# Substitutions in a minibinder designed against nitrogen regulatory protein P-II

## The starting design and how it sits

The starting design is a 94-residue minibinder that lays a set of β-strands against a helical surface of nitrogen regulatory protein P-II, from an unclassified Anderseniella. All structures and binding outcomes here are computed, and none is measured in an assay.

Target sequence: MKTHKKKRIEIMIEAAALHRIIEILDRFGVTGYTVLPALAGRGMSGDWQRDDVFGDTARIVSVVCITDPSREESVLLATKGIVERYIGIVSVCDVEVLRSEHF

Starting binder sequence: SRTARIPVDDDLDIEVVLDGDDVTATITADGVVSVYEEDDLKEYWYNAEEDTLQIMVDVPSVDYSDPIVVLEDDAVVAVKNGLVVVTVDFSKVQ

Folding the sequences together gives this model.
């Protein structure tokens, strides 16, 4: 079975920042990403952890893209300013995918 | 005022000026000089605690087939498909 090495970039961030993140991904040629809602969490900023009784923290989404390794640095640096303005975190890991033509 | 200049390549040069609360970006693209004040920027944001300025600007004439990334001690620039994204750390600007 042939697999292809890629980077999985996950941007967990306040929903208010989503359109800014998506525009950067689109303009920087990330051809596919998935937006996932987050139901609950702790530790993103510490502040929203204090609202745990009623869950009235800012909504968080996760933007997941799998992209060519050569594109990792530009995506991280282009999104860096947005991620720092909002409650958010970016993680990257190495993955292998079965169909590279979809990324 | 404080100024950061990022020569990206032979065809793209970026200068960002922070003068009090006023932001100006001067972008020379393919020999054409354009000046972007705050209302001309797609977005700008200054973080006073970190002394950093983040800007986004549409420069349609800048069409790279691959993303361009420049890392300097005081600035980061990422460019693709006519979008210029700049972060300046003014605590490191001379």
């Amino acid at each position: 079975m042939k697999t292809h090495k890629k980077k999985r970039i996950e941007i967990m961030i306040e929903a208010a920042a989503l359109h800014r993140i998506i525009e950067i991904l689109d303009r920087f040629g990330v051809t596919g990403y998935t937006v996932l809602p987050a139901l609950a969490g702790r530790g993103m900023s510490g502040d929203w952890q204090r609202d745990d009784v009623f869950g009235d923290t800012a909504r968080i989404v996760s933007v997941v893209c799998i992209t060519d390794p050569s594109r990792e640095e530009s995506v991280l640096l282009a999104t860096k300013g947005i991620v720092e303005r909002y409650i958010g975190i970016v993680s990257v890991c190495d993955v292998e995918v079965l169909r590279s033509e979809h990324f | 005022s404080r100024t950061a200049r990022i020569p990206v390549d032979d065809d793209l040069d970026i200068e960002v000026v922070l003068d009090g609360d006023d932001v100006t970006a001067t972008i020379t693209a393919d020999g054409v000089v354009s000046v972007y004040e705050e209302d001309d920027l797609k977005e700008y944001w200054y973080n006073a605690e970190e002394d950093t300025l983040q800007i986004m600007v549409d420069v349609p004439s800048v069409d790279y087939s691959d993303p361009i990334v420049v890392l300097e001690d005081d600035a980061v620039v990422a460019v693709k498909n006519g979008l210029v994204v700049v972060t300046v750390d003014f605590s490191k600007v001379q």

The target presents hydrophobic residues, including Ile24, Phe28, Leu77, Ala78 and Ile82, bordered by charged ones. Binder Met56 lies against Ile24 and Ile82, while binder Ala78, Lys80, Leu83 and Val85 gather around Phe28. Binder Val69, Leu71 and Val76 cover Leu77. Salt bridges join binder Lys42 to Glu23, binder Glu43 to Arg20 and Arg85, and binder Asp58 to Arg27.

Each variant is made from, and compared with, the best design so far, called the template. Substitutions always refer to the binder.

## Alanine 78 to phenylalanine and valine 79 to isoleucine

These neighbours lie on the eighth strand, where Ala78 rests against target Phe28 and Val79 only grazes it. When both substitutions are applied, contact with the target should weaken greatly, so the template stands.

The variant has no reliably predicted binding position. An aromatic ring may not fit where a methyl group sat, although this pair alone cannot assign the loss to either change.

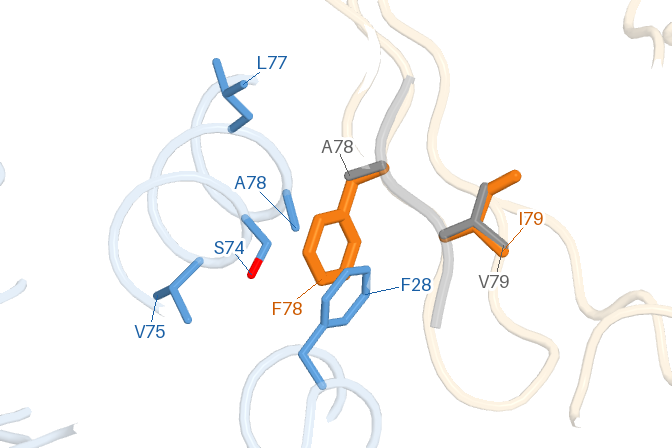
Alanine 78 to phenylalanine and valine 79 to isoleucine, overlaid on the template's pose near target Phe28, Leu77 and Ala78, with old side chains gray, new ones orange and target residues blue. These views use one predicted model apiece and draw its polar contacts as dashes; only those that persist from model to model count as bonds in the text.

## Lysine 80 to glycine

Lys80, on the same strand, also lies against target Phe28. The model predicts improved binding with glycine here, and this variant becomes the template.

Gly80 only brushes target Arg27 and Phe28, but binder Asp66 gains a salt bridge with Arg71, and binder Asn81 gains a backbone-to-backbone hydrogen bond with Arg27. Removing a long, positive side chain near these arginines may let the adjoining loop settle closer.

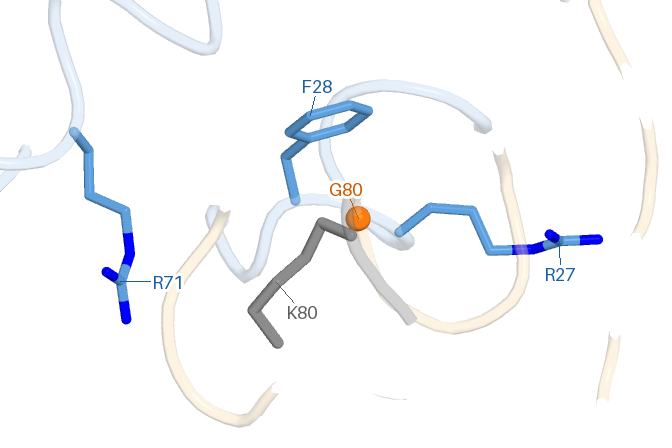
Lysine 80 to glycine, with target Arg27, Phe28 and Arg71.

## Methionine 56 to isoleucine

Met56, on the sixth strand, reaches target Ile24 and Ile82. The complex bearing isoleucine is likely tighter than with the template, and the substitution is carried forward alongside Gly80.

Ile56 keeps only the contact with Ile82, so added contacts do not explain the gain. Isoleucine is less flexible than methionine and well suited to β-strands, and may hold this hydrophobic site in better shape.

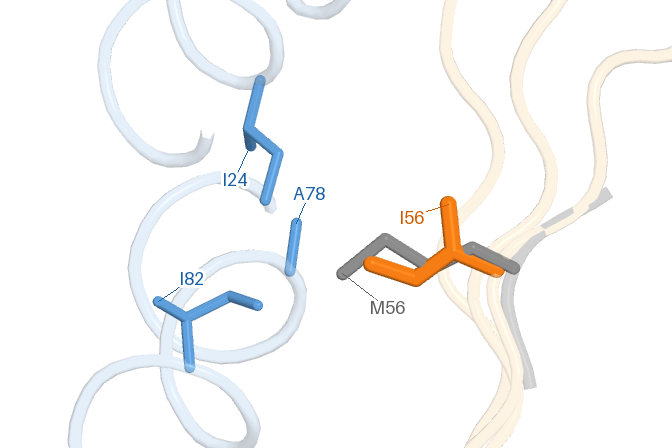
Methionine 56 to isoleucine, with target Ile24, Ala78 and Ile82.

## Valine 69 to isoleucine

Val69, on the seventh strand, meets target Glu73, Ser74 and Leu77. With isoleucine in its place, contact with the target should weaken, and valine is retained.

Ile69 touches the same residues. Elsewhere, binder Trp45 and Gln54 gain contacts with target Gly81, while binder Ala78 parts from target Ala78, which it touches in the template. The extra carbon may shift the binder slightly, but the contacts give no clear cause.

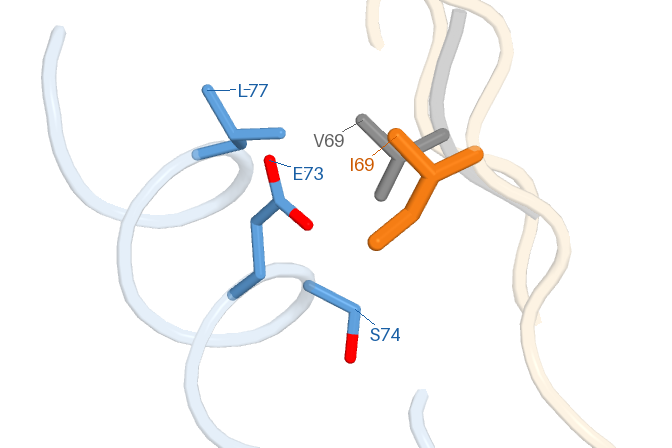
Valine 69 to isoleucine, with target Glu73, Ser74 and Leu77.

## Tyrosine 44 to arginine and isoleucine 56 to phenylalanine

Tyr44, on the fifth strand, hardly reaches target Arg85, whereas Ile56 sits against Ile82. The computed result for the pair is impaired binding, and neither is kept.

Arg44 remains marginal, and Phe56 reaches both Ile24 and Ile82. Binder Gln54 trades its hydrogen bond to target Glu84 for one to the Gly81 backbone, and binder Pro67 and Ala78 lose contact with target Ser74 and Ala78, respectively. The ring may prop the surfaces apart, or the new positive charge may be unwelcome near Arg85.

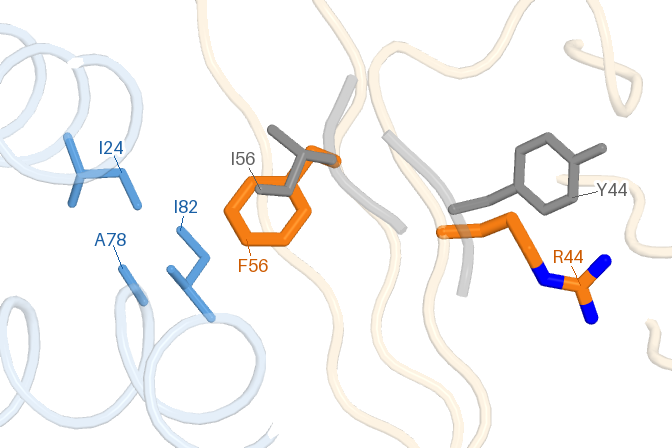
Isoleucine 56 to phenylalanine and tyrosine 44 to arginine, with target Ile24, Ala78 and Ile82.

## Threonine 28 to glutamate

Binder Thr28, on the third strand, has no lasting contact with the target. The complex bearing glutamate is likely no different in strength, and the template is unchanged.

Glu28 also stays clear of the target, so its charge presumably has little to act on.

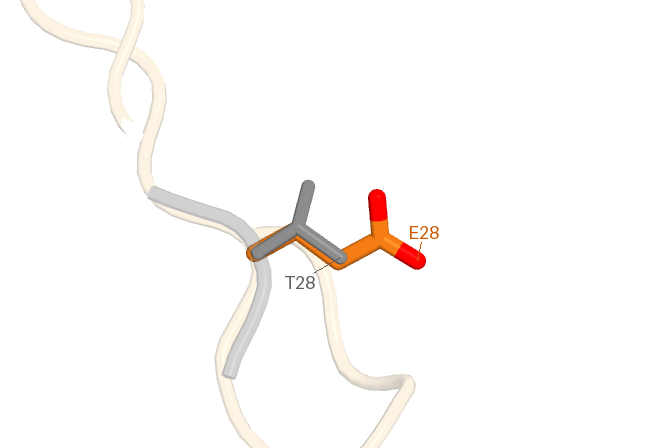
Threonine 28 to glutamate, with no target residue near enough to be drawn.

## Alanine 78 to phenylalanine

In the current template, binder Ala78 nestles against target Phe28 and Ala78. When phenylalanine is introduced alone, contact with the target should weaken drastically, and alanine stays.

Again the model cannot place the binder with confidence. The ring is thus enough to disrupt the predicted complex without any change at position 79, probably because the surfaces approach too closely to admit it.

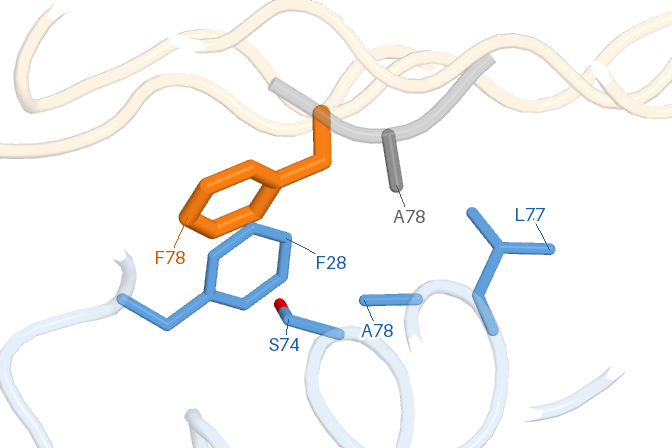
Alanine 78 to phenylalanine, with target Phe28, Ser74, Leu77 and Ala78.

## Valine 69 to isoleucine and leucine 71 to glutamate

Val69 contacts target Glu73, Ser74 and Leu77, and Leu71, further along the strand, now only skims Glu73 and Leu77. The model gives essentially unaltered binding for the pair, which is not adopted.

Ile69 keeps valine's partners, and Glu71 lies near the like charge of target Glu73. Because Ile69 alone is unfavourable, Glu71 appears to offset it. A polar residue may suit this edge position, though the contacts do not show why.

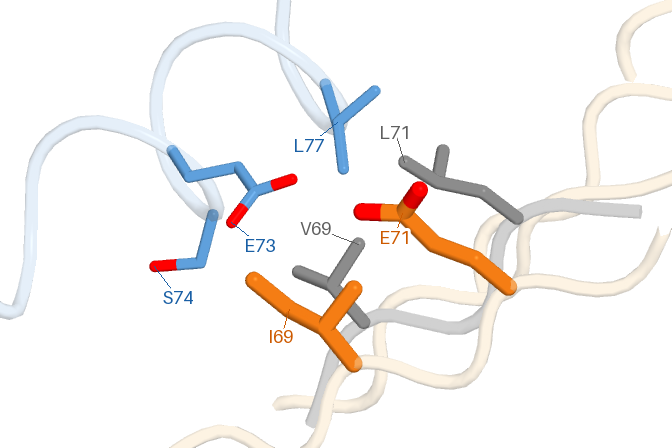
Valine 69 to isoleucine and leucine 71 to glutamate, with target Glu73, Ser74 and Leu77.

## Leucine 83 to arginine

Leu83, on the ninth strand, lies along target Arg27. The complex bearing arginine is likely far looser than with the template, so leucine remains.

No dependable arrangement of the two proteins emerges. The substitution would put a positive charge beside Arg27 and the hydrophobic Ile24 and Phe28, a plausible source of both repulsion and poor packing.

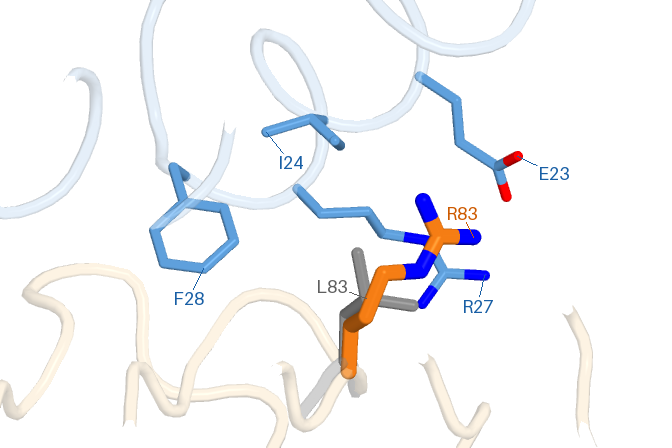
Leucine 83 to arginine, overlaid on the template's pose beside target Glu23, Ile24, Arg27 and Phe28.

## Valine 35 to glutamate and threonine 87 to isoleucine

Neither Val35, on the fourth strand, nor Thr87, on the ninth, touches the target consistently. When both are replaced, contact with the target should persist at about the same strength, and the template is kept.

Glu35 makes no stable contact, while Ile87 reaches target Lys80. Packing against a flexible lysine at the periphery probably adds little. Binder Ala78 again parts from target Ala78, so that loss need not bring a predicted penalty.

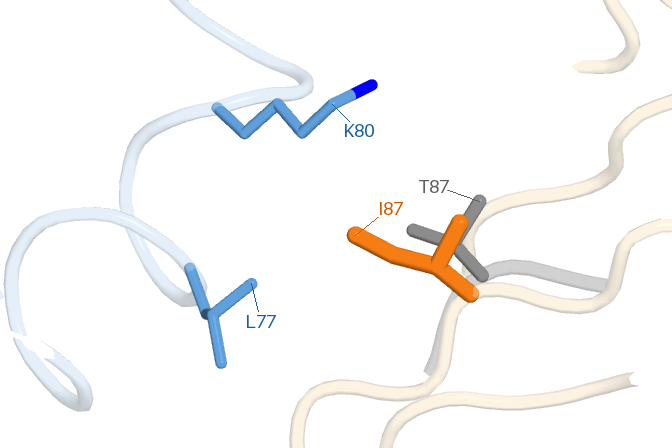
Threonine 87 to isoleucine, with target Leu77 and Lys80.

## Leucine 83 to valine

Here Leu83, the neighbour of target Arg27, is shortened but stays hydrophobic. The prediction is impaired binding, and the substitution is set aside.

Val83 contacts both Arg27 and Phe28, but other contacts disappear, including the hydrogen bond from binder Gln54 to Glu84 and the packing of binder Pro67 against Arg71. Together with the more severe arginine result, this suggests that the site needs both leucine's nonpolar character and its reach.

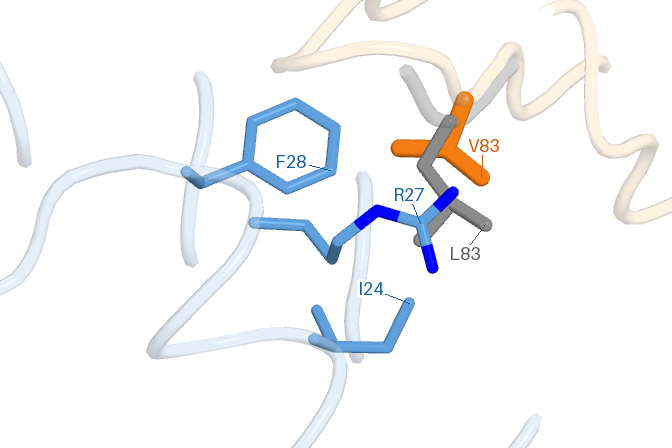
Leucine 83 to valine, with target Ile24, Arg27 and Phe28.

## Tryptophan 45 to tyrosine

Trp45, on the fifth strand, rests against target Arg85. The complex bearing tyrosine is likely looser, and tryptophan is retained.

Tyr45 still meets Arg85, while binder Pro67 loses target Ser74. Tryptophan's larger ring system generally gives an arginine a broader, more electron-rich surface, which may account for the difference.

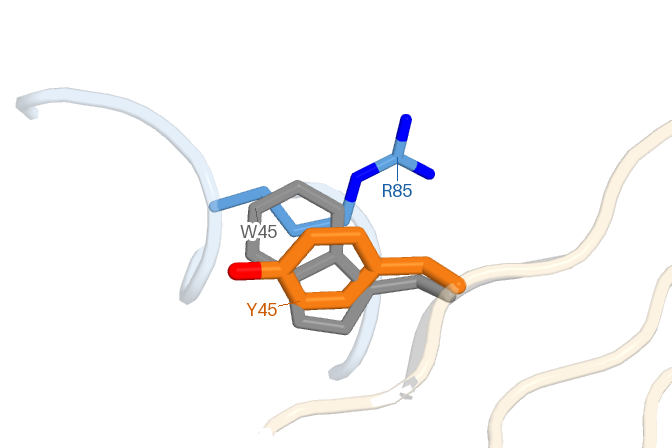
Tryptophan 45 to tyrosine, with target Arg85.

## Glycine 80 to isoleucine

Binder Gly80 makes only glancing contact with target Arg27 and Phe28. With isoleucine here, contact with the target should weaken sharply, and glycine stays.

The binder no longer takes up a credible position. Since the starting design accommodates lysine, size alone is an unlikely cause. Isoleucine branches next to the backbone, and may crowd the target or strain the adjacent turn in a way that flexible lysine avoids.

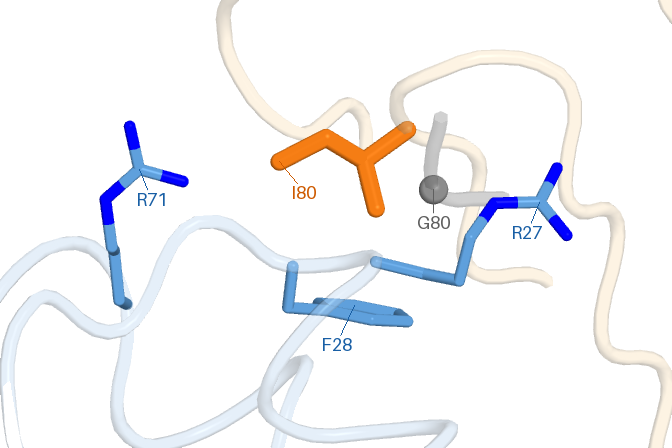
Glycine 80 to isoleucine, with target Arg27, Phe28 and Arg71.

## Glutamine 54 to asparagine and leucine 71 to glutamate

Gln54, on the sixth strand, lies against target Gly81 and hydrogen-bonds to Glu84, while Leu71 lightly touches Glu73 and Leu77. The model predicts improved binding for the pair, and this variant becomes the template.

Asn54 loses the hydrogen bond and scarcely reaches Gly81, and Glu71 packs against Leu77 despite the nearby charge of Glu73. Binder Trp45 gains contact with Gly81 and binder Lys42 with Arg20, while binder Asn81 and Gly82 each give up a backbone hydrogen bond to Arg27. The shorter amide may make room for the tryptophan, and Glu71 appears helpful in its earlier pairing too, but neither substitution is tested alone.

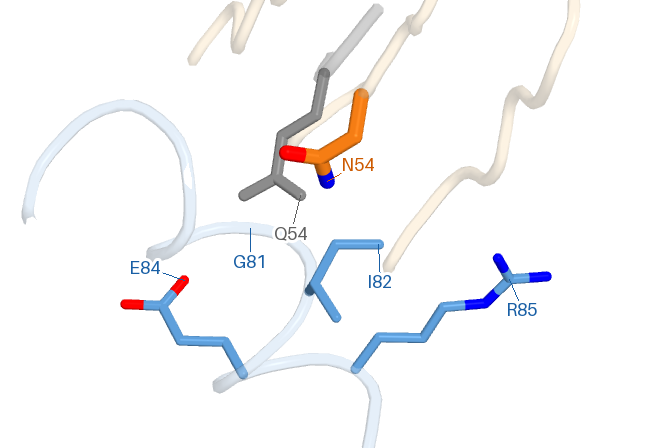
Glutamine 54 to asparagine, with target Gly81, Ile82, Glu84 and Arg85.

## Glutamate 43 to aspartate and valine 76 to aspartate

Glu43, on the fifth strand, forms salt bridges with target Arg20 and Arg85, and Val76, on the eighth, touches Leu77. The complex bearing both aspartates is likely about as tight as with the template, which remains in place.

Asp43 preserves both bridges. Asp76 keeps the Leu77 contact and adds a salt bridge to target Lys80, while binder Ile56 loses Ile82. Gains and losses may cancel, and an exposed salt bridge often contributes little.

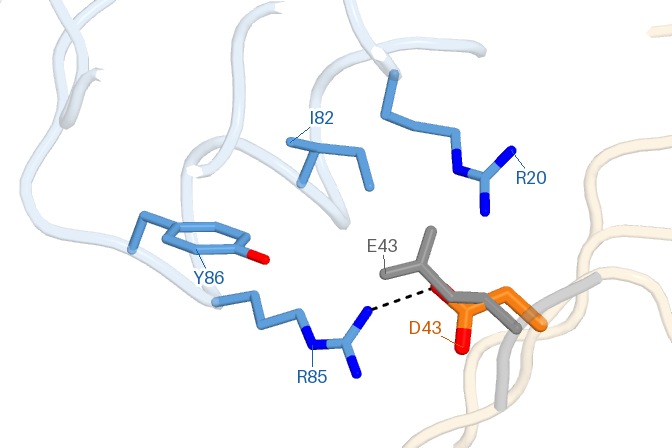
Glutamate 43 to aspartate, with target Arg20, Ile82, Arg85 and Tyr86.

## Aspartate 58 to asparagine

Asp58, on the sixth strand, forms a salt bridge with target Arg27 and lies near the like charge of Glu23. When asparagine replaces it, contact with the target should weaken greatly, so aspartate is kept.

Asn58 still hydrogen-bonds to Arg27, but the salt bridge is gone, and binder Lys42 draws away from Arg20 and Arg27. Because the two side chains are nearly identical in shape, the negative charge is probably what matters.

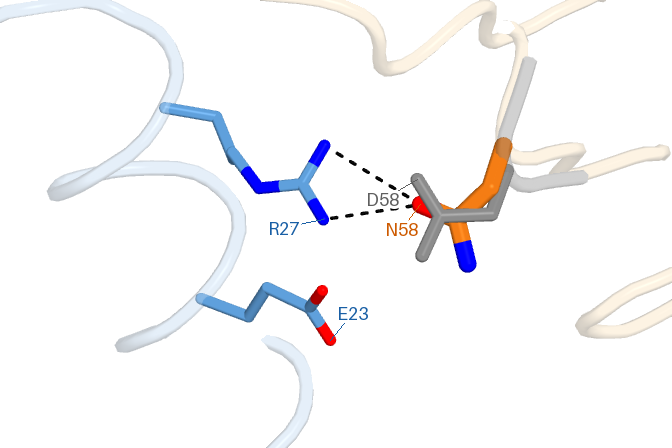
Aspartate 58 to asparagine, with target Glu23 and Arg27.

## The resulting design

The best design carries lysine 80 to glycine, methionine 56 to isoleucine, glutamine 54 to asparagine and leucine 71 to glutamate. It is predicted to bind far better than the starting design, with a confidently modelled interface.

Final binder sequence: SRTARIPVDDDLDIEVVLDGDDVTATITADGVVSVYEEDDLKEYWYNAEEDTLNIIVDVPSVDYSDPIVVEEDDAVVAVGNGLVVVTVDFSKVQ

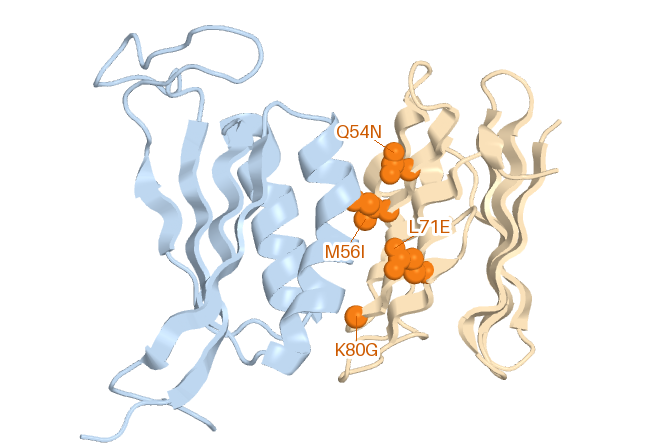
The whole final complex, with the target pale blue, the binder pale orange and side chains that differ from the start as orange spheres.

## What the target wants from a binder

The predictions favour compact residues around target Phe28, with alanine at binder position 78 and glycine at 80. They favour leucine at 83 against Ile24 and Arg27, isoleucine at 56 against Ile82, valine at 69 against Ser74 and Leu77, and tryptophan at 45 against Arg85. Asparagine at 54 and glutamate at 71 are favoured as a pair.

The target's arginines are met by acidic side chains. Binder Asp58, opposite Arg27, has the clearest support. Either acid at position 43 bridges Arg20 and Arg85 in the models, and binder Asp66 pairs with Arg71.

The changes to avoid, by these predictions, are an aromatic ring at 78, a β-branched side chain at 80, a positive charge at 83 and loss of the charge at 58. Extra peripheral contacts bring no evident predicted gain, and the close fit of the central residues appears to matter more.